Scientist: The binder covers a patch of helix, exposed strand and neighbouring loops on a bacterial nucleotidyltransferase.

The target sequence is: MKRDGVLRILAANREKLGRFSVKSIALFGSVARDEAVPGSDIDLLVEFSEPVGLFDFIRLKNHLEDLLQAPVDLVTPDALKDRIREKILREAIRAA

The starting minibinder, our initial baseline, is: RDKIIEIAKEAFLIVLEYLKENYGGIDDEEFEKAKKAFESDDDDLSKFSKAVRLDSKGNIYVVVDYDGIKIVMEREGGKVSVYEEQ

The predicted pose of the binder on its target:
């Protein structure tokens, strides 16, 4: 799926993402750079408006995979490795 | 499609057992209650998660902050590691 397609789908589903307590969600990685090939994972950076449990986080990941029809790598900013955090935050494109 | 949830349940029970054995903050009753909640996908204790990374290959990184104690759980290549973060 192309970058703009992912961004449009996420934006169109902002209200439902809010039901998962999502404050913001951003695209990064190869899809964000328009370098993805078929089968590429979609890398998403998510922030929550309130604390979220691991199982709810997994349910969100599964929902996003169903929504985008592609594998999703889902991460919170605090889980980014220190070496790459600045690069990812700079390239991230907020979708919703 | 619930494979990742089952993996997370097993991994998080390891975190709970670590907390019970090392810190005494979770008695047997609290442990069974938490285990029952995880089995029903209702995970009140996992709300202590501060940092989470999940990929499509079943790799998991989560940091749980329980009463000021930070426990890291990693699952990579099918191997689970649990340790305290400073």

Colleague: Its first helix lies against the target's L54, F55 and I58, and its first strand pairs with the target's L74 and T76. All structures and binding changes here are computed, with none confirmed by measurement.

Scientist: Take A51V+S56T. Strand residue A51 touches target D78 and A79; loop residue S56 meets target P71 and hydrogen-bonds to target D41 and D73. Stronger or weaker?

Colleague: Much weaker, by prediction, with no reliable placement on the target. Both substitutions add a branch near the backbone, which may crowd either end of the strand.

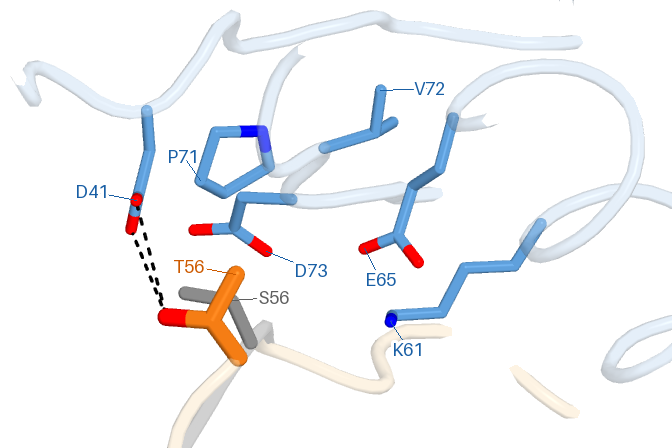
S56T near target D41, P71 and D73, with the old side chain gray, the new one orange and target residues blue. Here and below, any dashes link polar atoms that lie close in one sampled model; the text counts only contacts that most of the models share.

Scientist: In I4M+D55M, the helix's I4 touches target I58 and the strand's D55 touches target D73. Is this variant preferred?

Colleague: No, the baseline is predicted to bind far better. Without a dependable bound structure, the cause stays unclear.

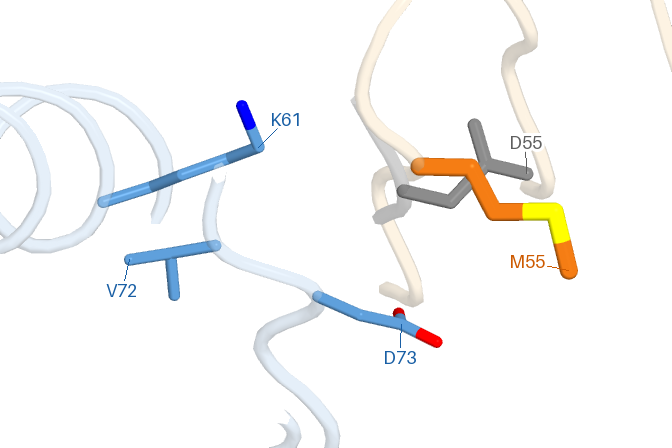
D55M near target K61, V72 and D73.

Scientist: A8K+F38I changes helix residues touching target L54 and F55, respectively. Tighter or looser?

Colleague: Looser, in the prediction, and the placement is uncertain. Burying lysine's charge against hydrophobic residues could be costly, as could losing the aromatic ring.

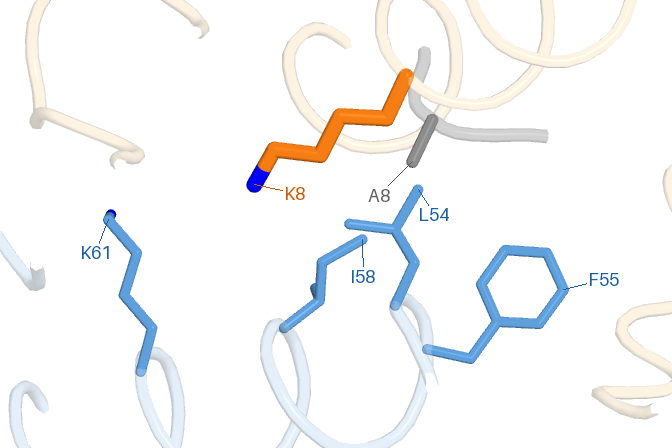
A8K near target L54, F55 and I58.

Scientist: S46Q+K47W alters a loop where S46 grazes target V52 and G53, and K47 grazes target P51. Favourable or unfavourable?

Colleague: Neither; the prediction is neutral. Q46 makes no lasting contact and W47 only brushes target V52 and G53, so the extra bulk probably buries little.

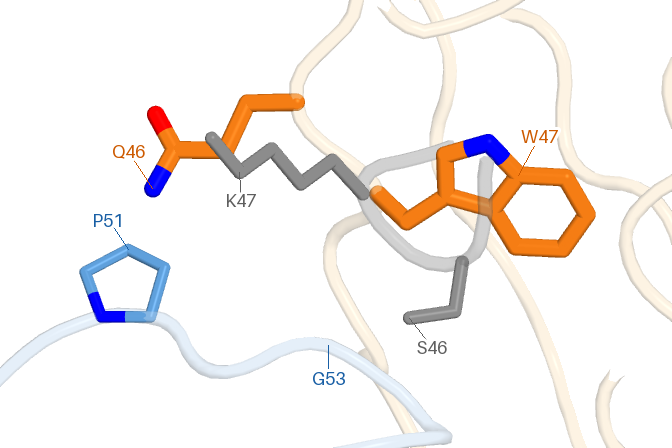
S46Q+K47W near target P51 and G53, with the old binder overlaid on the new pose.

Scientist: A8G+K47R replaces the alanine against target L54 and the lysine skimming target P51. Stronger or weaker?

Colleague: Predicted binding is equivalent. G8 loses steady contact, while R47 still skims target P51. Alanine's methyl group apparently contributes little.

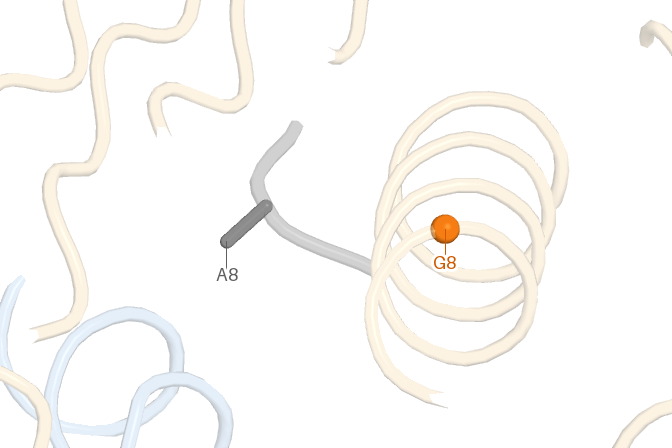
A8G, with the old binder overlaid on the new pose and no target residue close enough to draw.

Scientist: In I4L+V52A, I4 touches target I58, while the strand's V52 touches target F57 and bonds through its backbone to target T76. Is it preferred?

Colleague: Yes, it is predicted to bind better and becomes the baseline. L4 reaches target K61 as well as I58, and A52 keeps valine's contacts. Binder R1 also gains a salt bridge to target D66. The helix may sit better, though neither substitution is isolated.

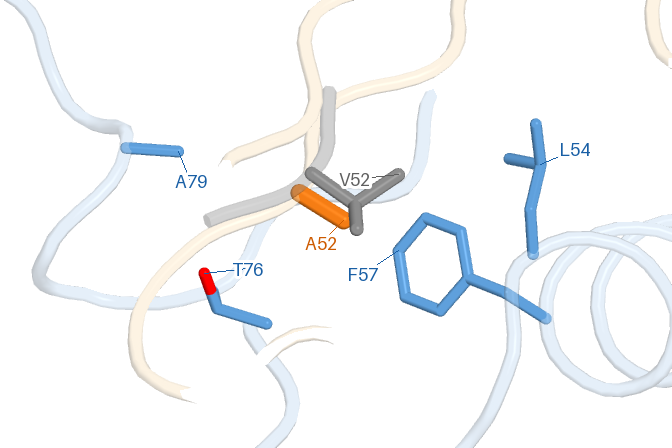
V52A near target L54, F57 and T76.

Scientist: A52M+S56K replaces that alanine beside target F57 and the serine now hydrogen-bonded to target V72 and D73. Tighter or looser?

Colleague: About the same, as modelled. M52 adds contact with target L54 and T76; K56 meets target D41 and P71 but loses the V72 bond. Gains and losses may cancel.

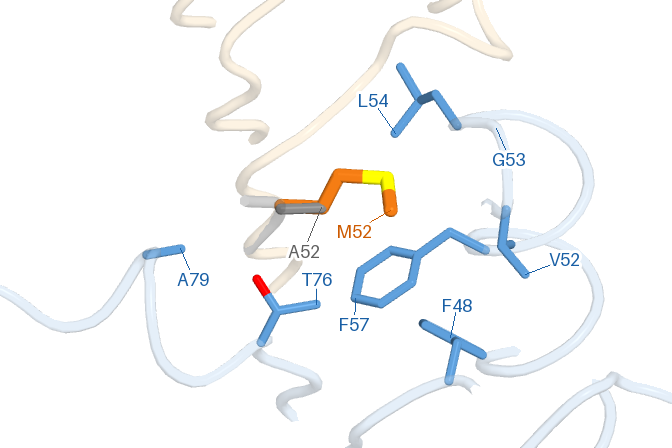
A52M near target L54, F57 and T76.

Scientist: In R1S+V80T, the terminal R1 touches target N62 and forms salt bridges with target E65 and D66. V80, on the fourth strand, has no steady contact. Favourable or unfavourable?

Colleague: Favourable by prediction, so this becomes the baseline. S1 keeps target N62, T80 stays off the interface, and binder S46 now meets target L54. The salt bridges seem dispensable, perhaps because exposed charges are already well solvated.

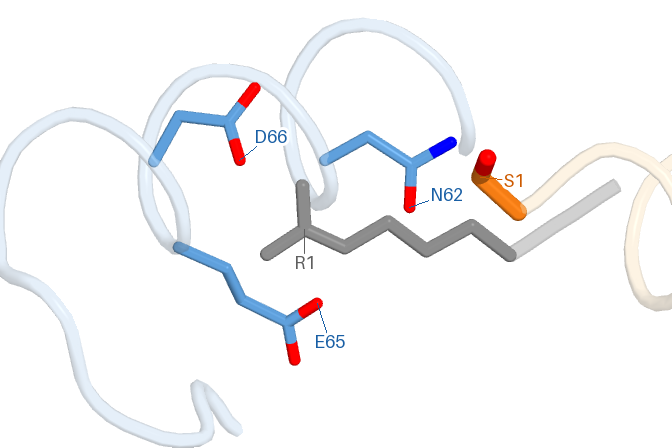
R1S near target N62, E65 and D66.

Scientist: S1R+K47F replaces the serine at target N62 and the lysine now against target V52 and G53. Stronger or weaker?

Colleague: Weaker, the prediction says. R1 regains the bridge to target D66, but F47 only brushes target G53, and binder S46 and I60 lose target L54. The bridge may not repay that loss of hydrophobic cover.

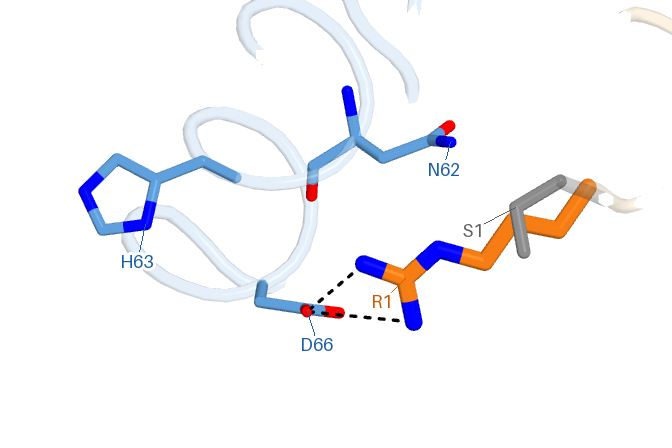
S1R near target N62, H63 and D66.

Scientist: In D41N+I60R, the binder's loop residue D41 grazes target F55 and R59, and second-strand I60 touches target L54. Is it preferred?

Colleague: No, predicted binding is far worse, with no trustworthy placement. Arginine beside a hydrophobic leucine is a plausible cause, as is removing a negative charge near target R59.

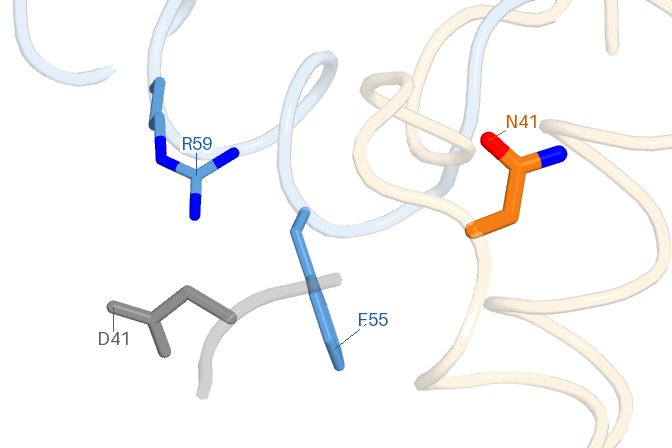
D41N near target F55 and R59, with the variant overlaid on the earlier pose.

Scientist: I5V+K9Y changes the first helix, where both old residues touch target F55 and I5 also touches target I58. Tighter or looser?

Colleague: Much looser, as computed. V5 only skims target I58, Y9 makes no steady contact, and binder D43 loses its hold on target G53 and F55. Uncovering that phenylalanine probably explains the drop.

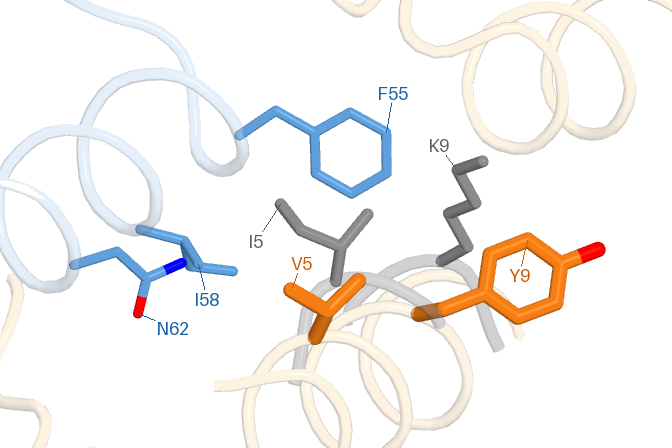
I5V+K9Y near target F55, I58 and N62.

Scientist: In F38Y+Y61L, F38 touches target F55 and second-strand Y61 touches target A79. Favourable or unfavourable?

Colleague: The prediction is unfavourable. Both replacements keep their partners, but binder I5 loses target I58 and binder I60 loses target L54. The added hydroxyl or the lost ring may shift the fit.

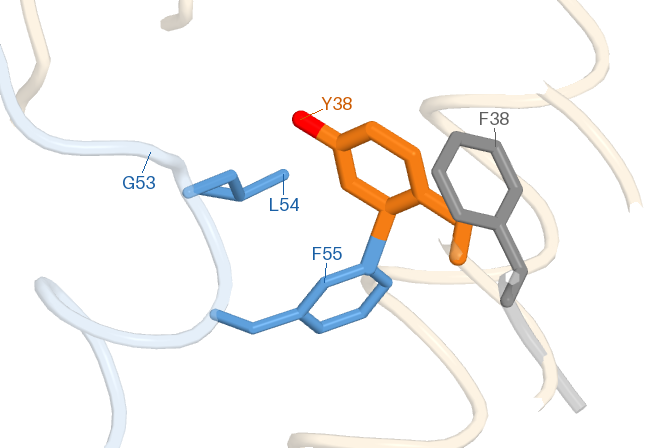
F38Y near target G53, L54 and F55.

Scientist: A52Y+L54F alters the pairing strand. A52 touches target F57, and binder L54 touches target F57, I58 and K61 while bonding to target L74. Stronger or weaker?

Colleague: Weaker, as modelled. Both rings keep the old contacts, and Y52 adds hydrogen bonds to the target backbone at V52 and L54. However, binder A8, D43 and S46 lose contacts, suggesting that the bulk displaces the rest of the interface.

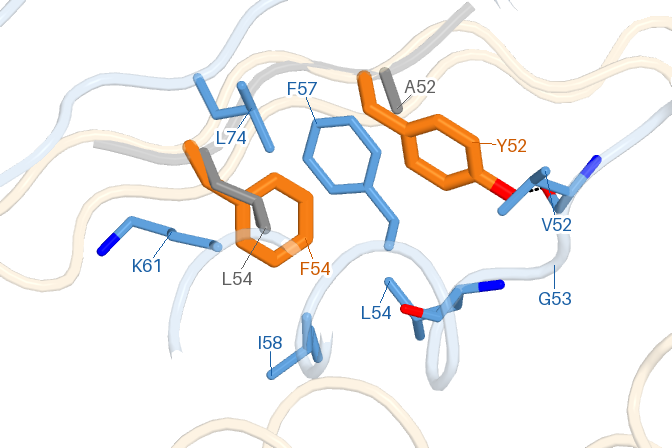
A52Y+L54F near target L54, F57, I58 and K61.

Scientist: In A8I+D42F, A8 now touches target L54 and F55, and the loop's D42 grazes target F55. Is it preferred?

Colleague: No, the baseline is predicted to bind better. I8 adds target I58, but binder L4 loses that residue and binder I5 loses target F55. F42 merely skims target R59. Isoleucine may wedge its helix neighbours away.

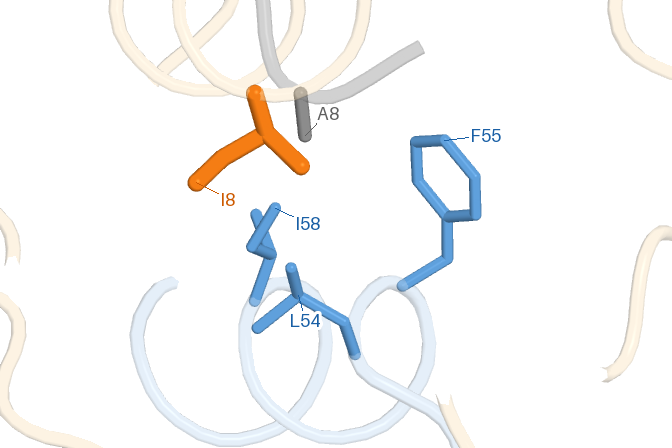
A8I near target L54, F55 and I58.

Scientist: L54I+V64L replaces the binder leucine against target F57, I58 and K61, plus a second-strand valine without steady contact. Tighter or looser?

Colleague: Tighter, by prediction, making it the baseline. I54 keeps those contacts and L64 stays off the interface, while binder F12 and S46 gain a contact and a backbone bond, respectively, with target L54. Isoleucine's preference for strands might help, or leucine might improve the binder's own packing.

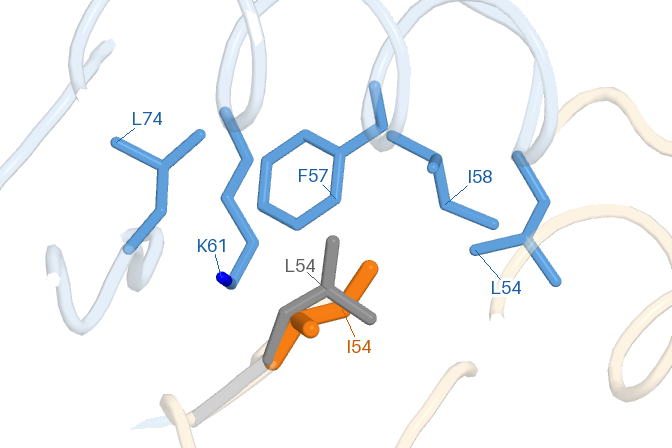
L54I near target F57, I58, K61 and L74.

Scientist: In K47F+V62A, K47 touches target V52 and second-strand V62 grazes target L54. Favourable or unfavourable?

Colleague: It looks neutral in the prediction. F47 brushes target G53, and A62 still grazes target L54. Binder S49 gains a backbone bond to target V52 as S46 loses its bonds to target L54, possibly an even trade.

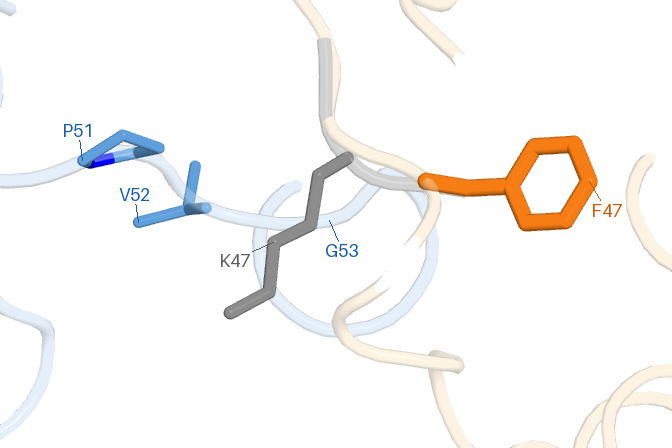
K47F near target P51, V52 and G53.

Scientist: A11V+S49I changes first-helix and first-strand residues, both lacking steady target contact. Stronger or weaker?

Colleague: Predicted to be weaker. I49 bonds to the target's V52 backbone and touches target V52, L54 and F57, though binder D41 and S46 lose interactions. V11 stays off the interface and might strain the binder's fold; the contacts alone don't settle it.

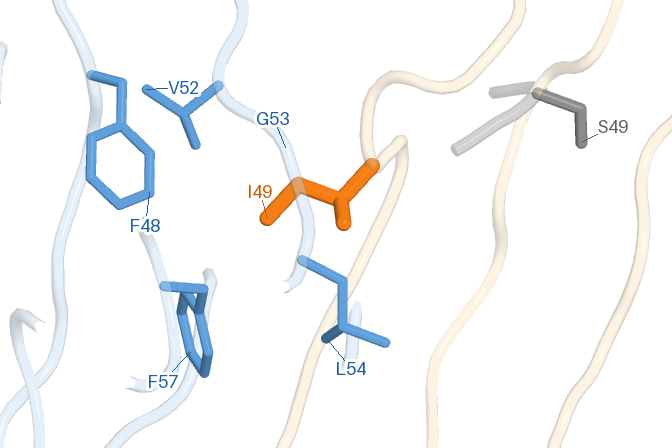
S49I near target V52, L54 and F57, with the old binder overlaid on the new pose.

Scientist: In D43E+I60F, the loop's D43 hydrogen-bonds to the target backbone at L54, F55 and D56, and I60 touches target L54. Is it preferred?

Colleague: No, predicted binding is worse. Neither replacement keeps steady contact. Aspartate probably caps the start of the target helix, despite the like charge of target D56, and glutamate may be too long for that.

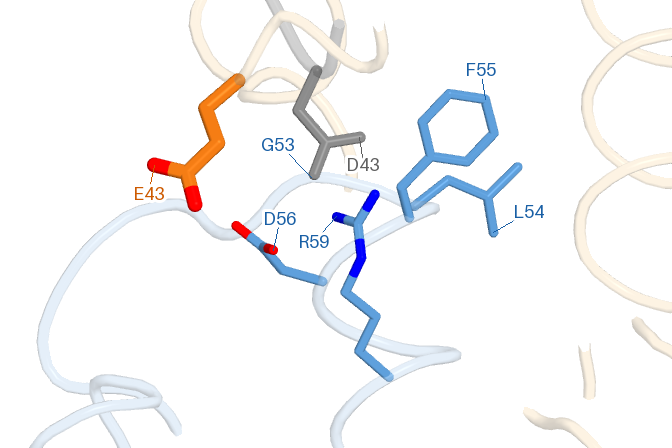
D43E near target L54, F55 and D56.

Scientist: K47F+S49I replaces the lysine against target V52 and the serine without steady contact. Tighter or looser?

Colleague: Tighter, as modelled, and it becomes the baseline. I49 bonds to the target's V52 backbone and touches target V52, G53, L54 and F57. F47 only brushes target G53, but binder L45 and F48 gain target V52 and P51. Each substitution fares less well with other partners, so they may cooperate, or those partners may mask a benefit.

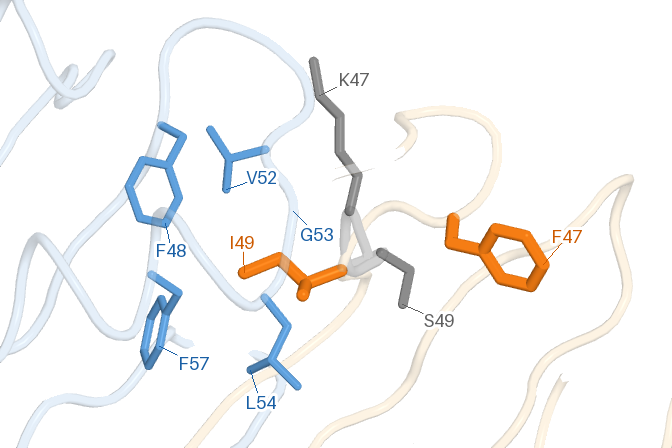
S49I+K47F near target V52, G53, L54 and F57, with the old binder overlaid on the new pose.

Scientist: Which design is best overall?

Colleague: That one, carrying R1S+I4L+K47F+S49I+V52A+L54I+V64L+V80T. It is predicted to bind far better than the start, with a confidently modelled interface.

Its sequence is: SDKLIEIAKEAFLIVLEYLKENYGGIDDEEFEKAKKAFESDDDDLSFFIKAARIDSKGNIYVVLDYDGIKIVMEREGGKTSVYEEQ

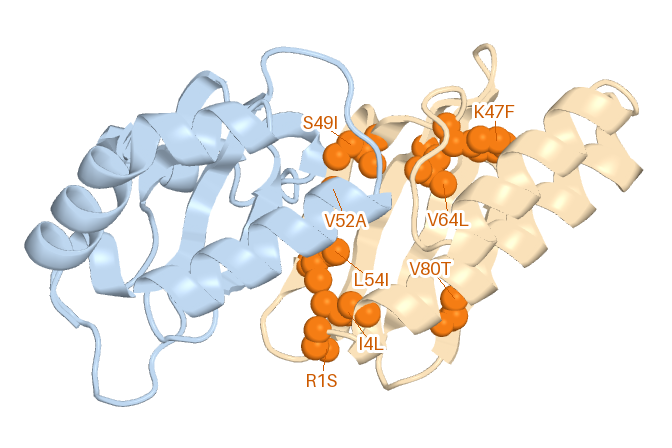
The final complex, with the target pale blue, the binder pale orange and side chains that differ from the start as orange spheres.

Scientist: What does this target want from a binder?

Colleague: The predictions favour close hydrophobic cover of target L54, F55, F57 and I58. On the binder, that means aliphatic L4, I5, I49 and I54, aromatic F12 and F38, and a small residue at 8, with K9 kept against target F55. Binder positions 49, 52 and 54 supply backbone pairing with target V52, T76 and L74, and alanine suffices at 52. Short, polar D43 suits the start of the target helix, while salt bridges from position 1 appear unnecessary.

Variants fare worse with large or charged residues at binder positions 8 and 60, rings at both 52 and 54, or branching at both 51 and 56. Substitutions come in pairs, so individual blame is tentative, but the predictions generally disfavour added bulk that costs neighbouring residues their contacts.